Notebook: mutations in an antibody Fv against a Beggiatoa putative thioesterase

The target is a putative thioesterase from Beggiatoa; the sequence shown may be one domain of it: MTETPKKLLYRYSFPIRWSDMDALGHVNNSRYFTFMEQARIEWLDSLGMKLEGEEGPVLVKAECNYLLPIVYPATITVDTYVGKTGRSSVPFIHEIYDSQQPTKIYAQGHVVMVWVNYHMGKSLPLPDLWRQHFDA
The starting antibody is given as heavy then light chain, each numbered sequentially from its own first residue: VH: EVQLQQSGAELARPGASVKLSCKASGYTFTSYLMQWVKQRPGQGLEWIGAINPYLGITRYIQNFKGKATLTADKSSSTAYMQLSSLASEDSAVYYCARDVLISDDDPEIYWGQGTSVTVSS VL: DIVMTQSPASLSMAIGEKVTIRCITSTDVRKYINWYQQKPGEPPKLLISETTKRAPGVPSRFSSSGYGTDFVFTIENMLSEDVADYYCLQDRKLPYTFGGGTKLEIK
Structures and effects on binding alike are computed estimates, and none has been tested in the laboratory.

1. The first variant carried the heavy-chain mutation R59K, made in the starting antibody, which served as the first working design. It ranked level with that design, so Arg59 stayed. This residue sits in CDR-H2, where its side chain formed a salt bridge with the target's Glu54 and lay against the target's Met120. Lys59 kept the contact with Met120 but lost the salt bridge. Elsewhere, light Arg92 gained a hydrogen bond to the backbone of target Pro125 and a contact with target Pro127. Lysine keeps the positive charge that suits an acidic neighbor, which may be why the swap cost nothing by the score, even with the salt bridge missing from this model.

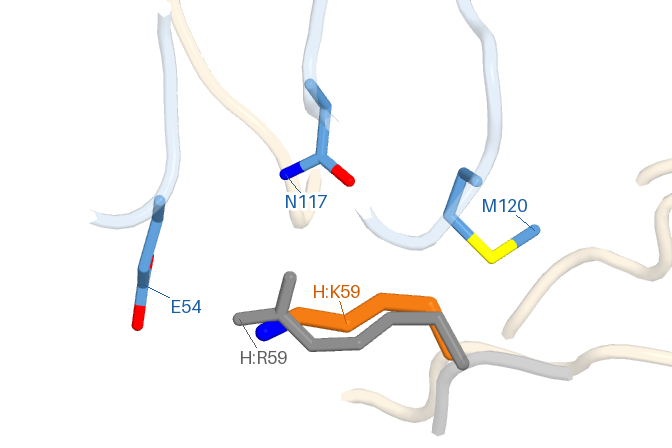
Heavy R59K, with the old side chain in gray, the new one in orange and target residues Glu54, Asn117 and Met120 in blue. Only one of the repeated predictions is pictured each time, with dashes for its possible hydrogen bonds; the discussion ignores those that don't recur across predictions.

2. Next came the light-chain mutation R92N, in CDR-L3. The predicted effect was neutral, and the working design was left unchanged. Arg92 had paired with target Glu55 through a salt bridge and rested against target Pro125. The shorter, uncharged Asn92 could not form that salt bridge and made only slight contact with target Leu124 and Pro125. Two repulsive pairings also disappeared from the model: light Asp28 near target Asp128, and light Arg30 near target Arg131. Relief from that repulsion may have offset the lost attraction, though the contacts do not settle the matter.

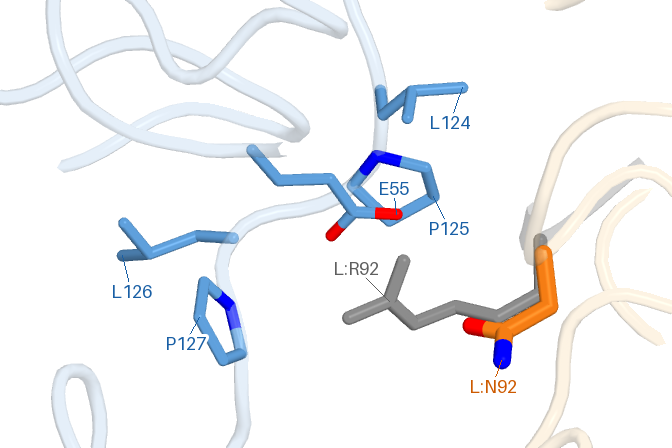
Light R92N, shown with target residues Glu55, Leu124, Pro125, Leu126 and Pro127.

3. The third variant tested the heavy-chain mutation S103L, in CDR-H3. It was inferior by the score, and Ser103 was retained. In the working design, the backbone of Ser103 formed a hydrogen bond to the target's Ser123, on a strand. With leucine in place, the modeling gave no placement firm enough to read contacts from, so the fate of that hydrogen bond is unknown. Leucine is larger and greasier than serine, and a poor fit at this polar spot is one possible reason for the drop.

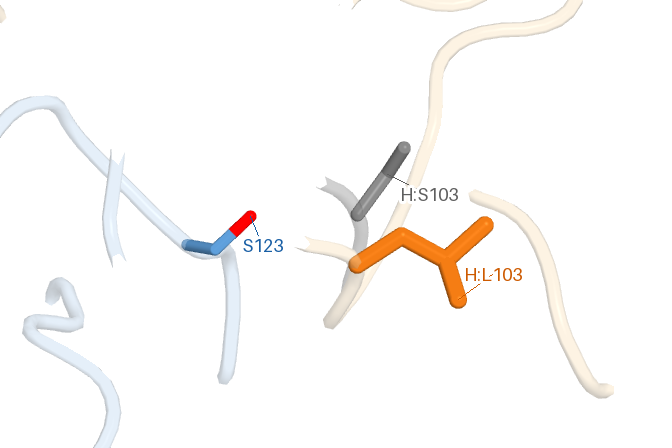
Heavy S103L, shown with target residue Ser123.

4. The heavy-chain mutation I57H, in CDR-H2, followed. This variant outperformed the working design in silico and replaced it, so His57 was carried forward. Ile57 had lain against the target's His119, in a loop, and offered only nonpolar contact. His57 kept that contact and added a hydrogen bond from its side chain to the backbone of His119. The likely reason for the gain is polarity: histidine can form a hydrogen bond where isoleucine's side chain cannot, and it gave up none of the existing contact to do so.

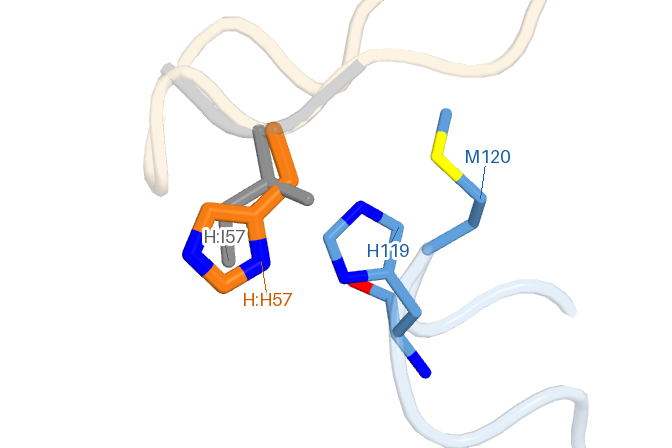
Heavy I57H, shown with target residues His119 and Met120.

5. With His57 in place, the heavy-chain mutation D106P was made near the end of CDR-H3. The variant was predicted to improve binding and became the new working design, now carrying both His57 and Pro106. Asp106 had made no lasting contact with the target, and Pro106 came only lightly against target Arg87. Across the interface, light Arg92 gained a contact with target Pro127. These changes are small, and they do not explain the better rank. Proline does restrict a backbone more than aspartate does, but whether that mattered here cannot be read from the contacts.

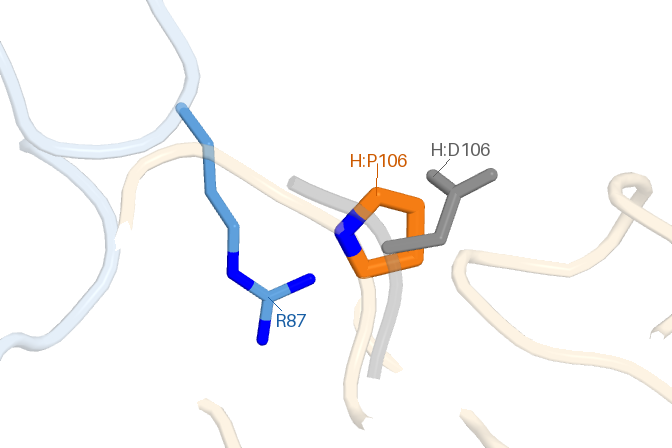
Heavy D106P, shown with target residue Arg87.

6. The heavy-chain mutation D104Y changed another CDR-H3 residue. It underperformed in silico, and Asp104 was kept. In the working design, Asp104 sat against target Gly86 and Ser89. Its side chain formed hydrogen bonds to the backbone of target Arg87, Ser88 and Ser89, and another to Ser89 itself. Tyr104 instead rested on Val60, Ser89, Val112 and Val114 of the target, and all of those hydrogen bonds were gone. Light Arg92 also lost its contact with target Pro127. The larger aromatic ring found greasy neighbors, but this apparently did not make up for the polar contacts that the small, charged aspartate had supplied.

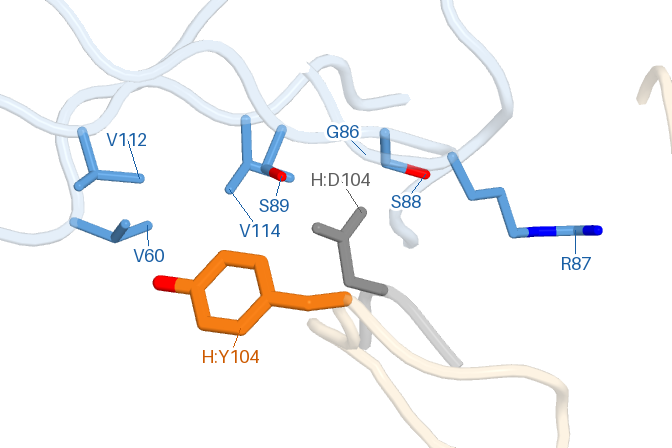
Heavy D104Y, shown with target residues Val60, Gly86, Arg87, Ser88, Ser89, Val112 and Val114.

7. Heavy R59K was then tried again, this time alongside His57 and Pro106. The variant ranked even with the working design, and Arg59 remained. Here the contacts matched before and after: Arg59 and Lys59 each formed a salt bridge with target Glu54 and each lay against target Met120. Both side chains are long and positively charged, which probably explains why the model treated them as interchangeable.

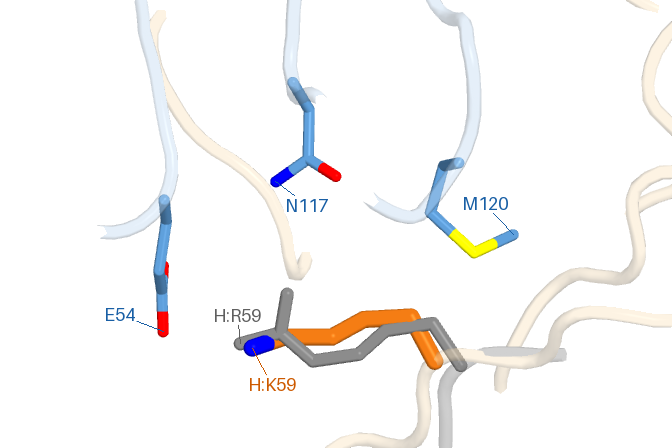
Heavy R59K in the design carrying His57 and Pro106, shown with target residues Glu54, Asn117 and Met120.

8. The heavy-chain mutation D99E came next, at the start of the CDR-H3 contact region. It ranked higher than the working design and was carried forward, joining His57 and Pro106. Asp99 had formed a salt bridge with the target's Lys122, on a strand. Glu99 kept the salt bridge and also lay along the lysine side chain, while heavy Leu101 gained its own contact with Lys122. Glutamate has the same charge as aspartate on a longer side chain, and that added length may have let it cover more of the lysine without giving up the charge pairing.

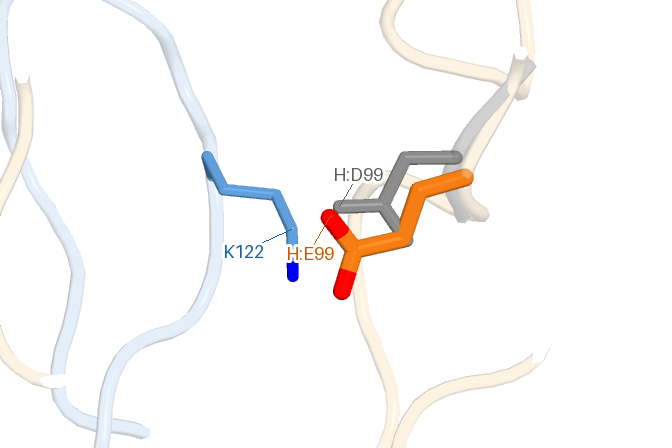
Heavy D99E, shown with target residue Lys122.

9. Heavy R59K was repeated with Glu99 now present. No change in rank was predicted, so the working design kept Arg59. Once more, both arginine and lysine made the salt bridge to target Glu54 and rested on target Met120. The shared positive charge again seems a sufficient reason for the tie, and the new glutamate at position 99 did not alter the result.

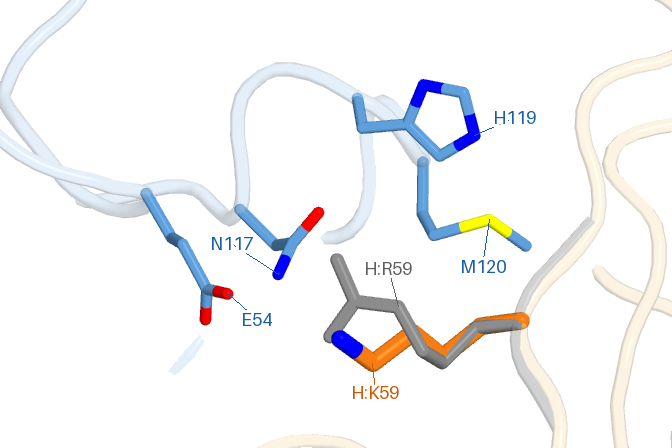
Heavy R59K in the design carrying His57, Pro106 and Glu99, shown with target residues Glu54, Asn117, His119 and Met120.

10. The heavy-chain mutation T58A, in CDR-H2, trimmed a side chain between two contact residues. By the score it was neither superior nor inferior, and Thr58 stayed. The contact at this position was a hydrogen bond from the backbone of Thr58 to the target's His119, and Ala58 made the same one. Because the backbone did the work, removing threonine's hydroxyl and methyl groups probably took away little that the target had been using.

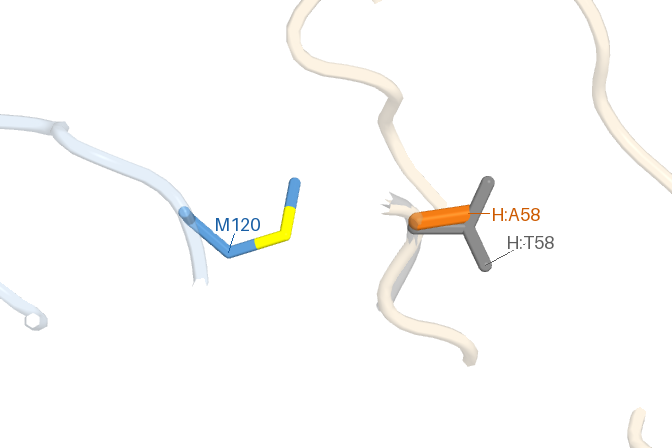
Heavy T58A, shown with target residue Met120.

11. The heavy-chain mutation H57I put isoleucine back at position 57, now in the presence of Pro106 and Glu99. It was predicted to impair binding, and His57 was kept. His57 had lain against target His119 and formed a side-chain hydrogen bond to that residue's backbone. Ile57 preserved the first contact but not the second. Light Arg92 also lost its contact with target Pro127. The result mirrored the earlier I57H variant, and the same inference fits both: a side chain able to form a hydrogen bond appears to suit this spot better than a purely greasy one.

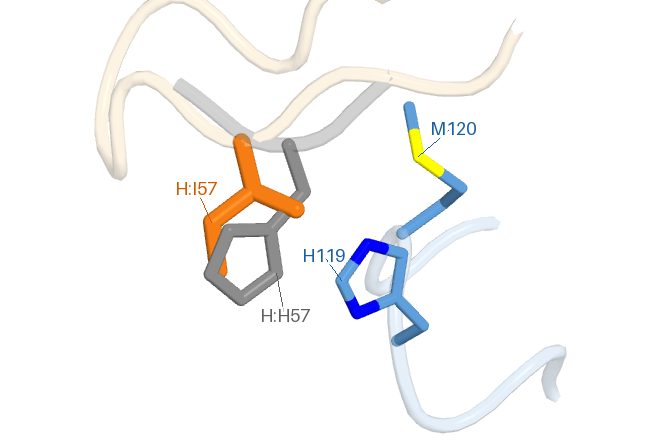
Heavy H57I, shown with target residues His119 and Met120.

12. The light-chain mutation K31L, in CDR-L1, exchanged a charged residue for a greasy one. The variant tied with the working design, and Lys31 was left in place. Neither Lys31 nor Leu31 made any lasting contact with the target. With no direct partner for either side chain, the loss of a positive charge had no visible consequence at the interface, in keeping with the flat result.

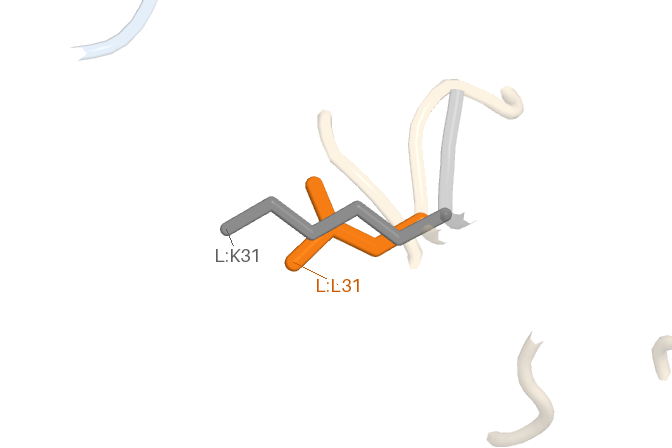
Light K31L, with no target residue close enough to be drawn.

13. The heavy-chain mutation T58M returned to CDR-H2, this time with a larger side chain. The predicted effect was nil, and Thr58 was retained. Met58 formed the same backbone hydrogen bond to target His119 as threonine had. Together with the T58A variant, this suggests that position 58 contributes mainly through its backbone, since neither a smaller nor a larger, greasier side chain shifted the rank.

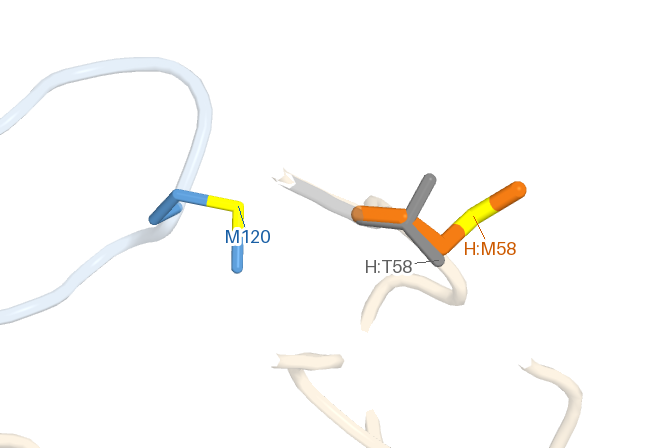
Heavy T58M, shown with target residue Met120.

14. The light-chain mutation R92F placed an aromatic ring in CDR-L3. It performed on a par with the working design in silico, and Arg92 stayed. By this stage Arg92 formed a salt bridge with target Glu55 and a side-chain hydrogen bond to the backbone of target Pro125, and it rested on Pro125 and Pro127. Phe92 kept both proline contacts but lost the salt bridge and the hydrogen bond. The neighboring light Lys93 formed a salt bridge with Glu55 instead. Aromatic rings sit well against prolines, and this, perhaps with help from Lys93, may have balanced the losses.

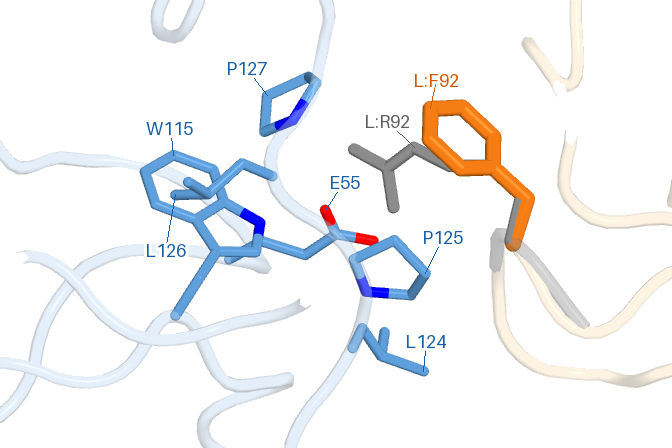
Light R92F, shown with target residues Glu55, Trp115, Leu124, Pro125, Leu126 and Pro127.

15. The heavy-chain mutation D104L tested a second nonpolar choice in CDR-H3. It ranked lower than the working design, and Asp104 was kept. The aspartate's contacts with target Gly86 and Ser89, and its side-chain hydrogen bonds across Arg87, Ser88 and Ser89, all gave way to slight contact with Ser89 and Val114. Leucine's side chain cannot form hydrogen bonds, which probably accounts for the loss. Tyr104 had failed to preserve the same network and had also ranked lower.

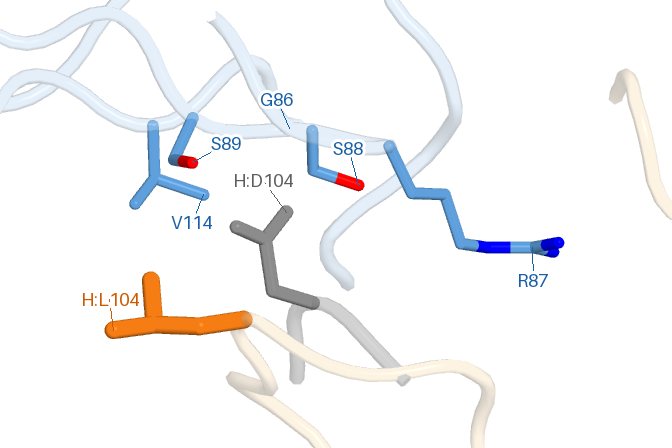
Heavy D104L, shown with target residues Gly86, Arg87, Ser88, Ser89 and Val114.

16. The light-chain mutation R92Y was another aromatic replacement in CDR-L3. Its rank was indistinguishable from that of the working design, so Arg92 remained. Tyr92 rested on target Pro125 and Pro127 as arginine had, but without the salt bridge to Glu55 or the hydrogen bond to the backbone of Pro125. Here Lys93 did not step in with a new salt bridge, yet the rank still held. Contact between the ring and the prolines may again have made up for the lost polar contacts.

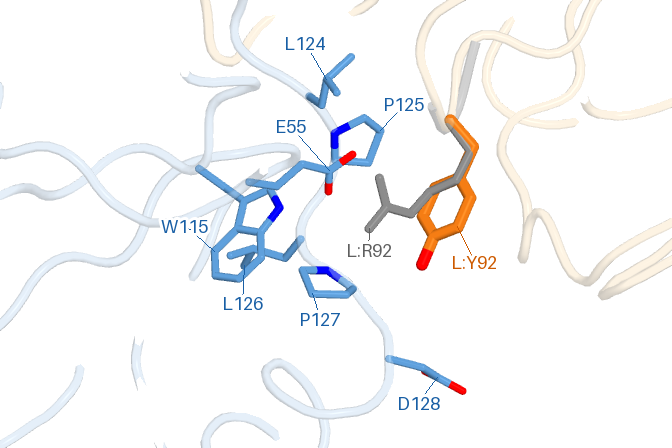
Light R92Y, shown with target residues Glu55, Trp115, Leu124, Pro125, Leu126, Pro127 and Asp128.

17. The last variant carried the heavy-chain mutation L101D, in the middle of CDR-H3. It was far inferior by the score, and Leu101 was retained. Leu101 had lain against target Lys122, while its backbone formed hydrogen bonds with target Ser123. Asp101 made no lasting contact at all. The damage spread: heavy Val100 lost its backbone hydrogen bond to Lys122, and light Arg92 lost its contacts with Pro125's backbone and with Pro127. Replacing a greasy side chain with a small charged one probably did not suit this buried-looking stretch of the interface, even with a lysine nearby.

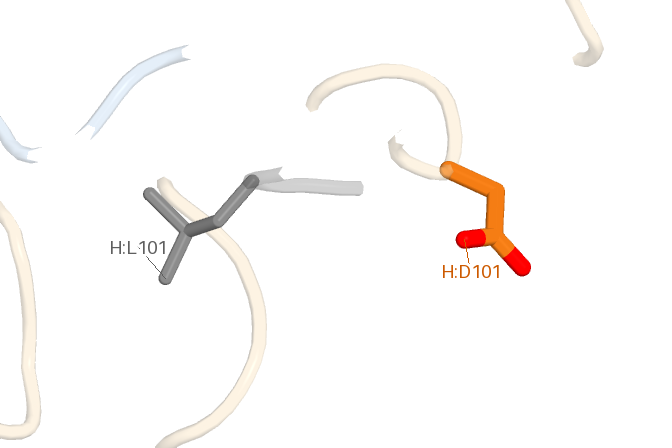
Heavy L101D, with the old binder laid onto the new pose and no target residue close enough to be drawn.

The best design overall was therefore the starting antibody with three heavy-chain mutations, I57H, D106P and D99E. It ranked far above the start, and its modeled interface carried moderate confidence. Heavy chain then light chain, it reads: VH: EVQLQQSGAELARPGASVKLSCKASGYTFTSYLMQWVKQRPGQGLEWIGAINPYLGHTRYIQNFKGKATLTADKSSSTAYMQLSSLASEDSAVYYCAREVLISDDPPEIYWGQGTSVTVSS VL: DIVMTQSPASLSMAIGEKVTIRCITSTDVRKYINWYQQKPGEPPKLLISETTKRAPGVPSRFSSSGYGTDFVFTIENMLSEDVADYYCLQDRKLPYTFGGGTKLEIK

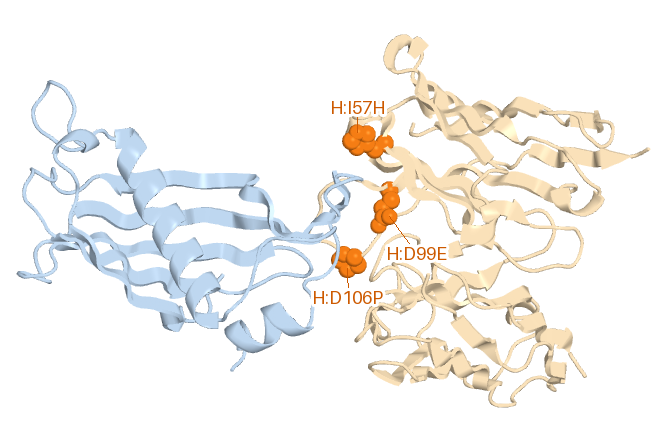
The whole final complex, with the target in pale blue, the binder in pale orange and the side chains that differ from the start as orange spheres.

What this target wants from a binder, as far as the predictions go, is a heavy chain that meets its polar and charged groups with matching chemistry. At heavy position 57, they favor histidine over isoleucine, a preference seen in both directions and linked to a hydrogen bond with the backbone of target His119. At position 99, they favor an acid facing target Lys122, with glutamate ahead of aspartate. At position 104, they favor keeping aspartate, whose hydrogen bonds across target residues 87 to 89 were not replaced by tyrosine or leucine.

Position 101 calls for a greasy side chain: leucine held its place, and aspartate was the costliest change of all. At position 103, serine was preferred to leucine, though that rests on one variant without a readable pose. Proline at 106 is favored over aspartate for reasons the contacts leave open.

Other positions look forgiving. Heavy 59 accepted arginine or lysine, both positively charged, near target Glu54. Heavy 58 accepted threonine, alanine or methionine, since its backbone makes the contact. Light 92 accepted arginine, asparagine, phenylalanine or tyrosine, and light 31 accepted lysine or leucine.

Several modeled contacts were never tested by mutation, including light Arg30 with target Asp128, and light Glu50 and Asp91 with target Arg87. Their charges match well, but their importance remains an open question. The main things to avoid are a charge in place of Leu101 and the loss of the polar side chains at heavy 57 and 104.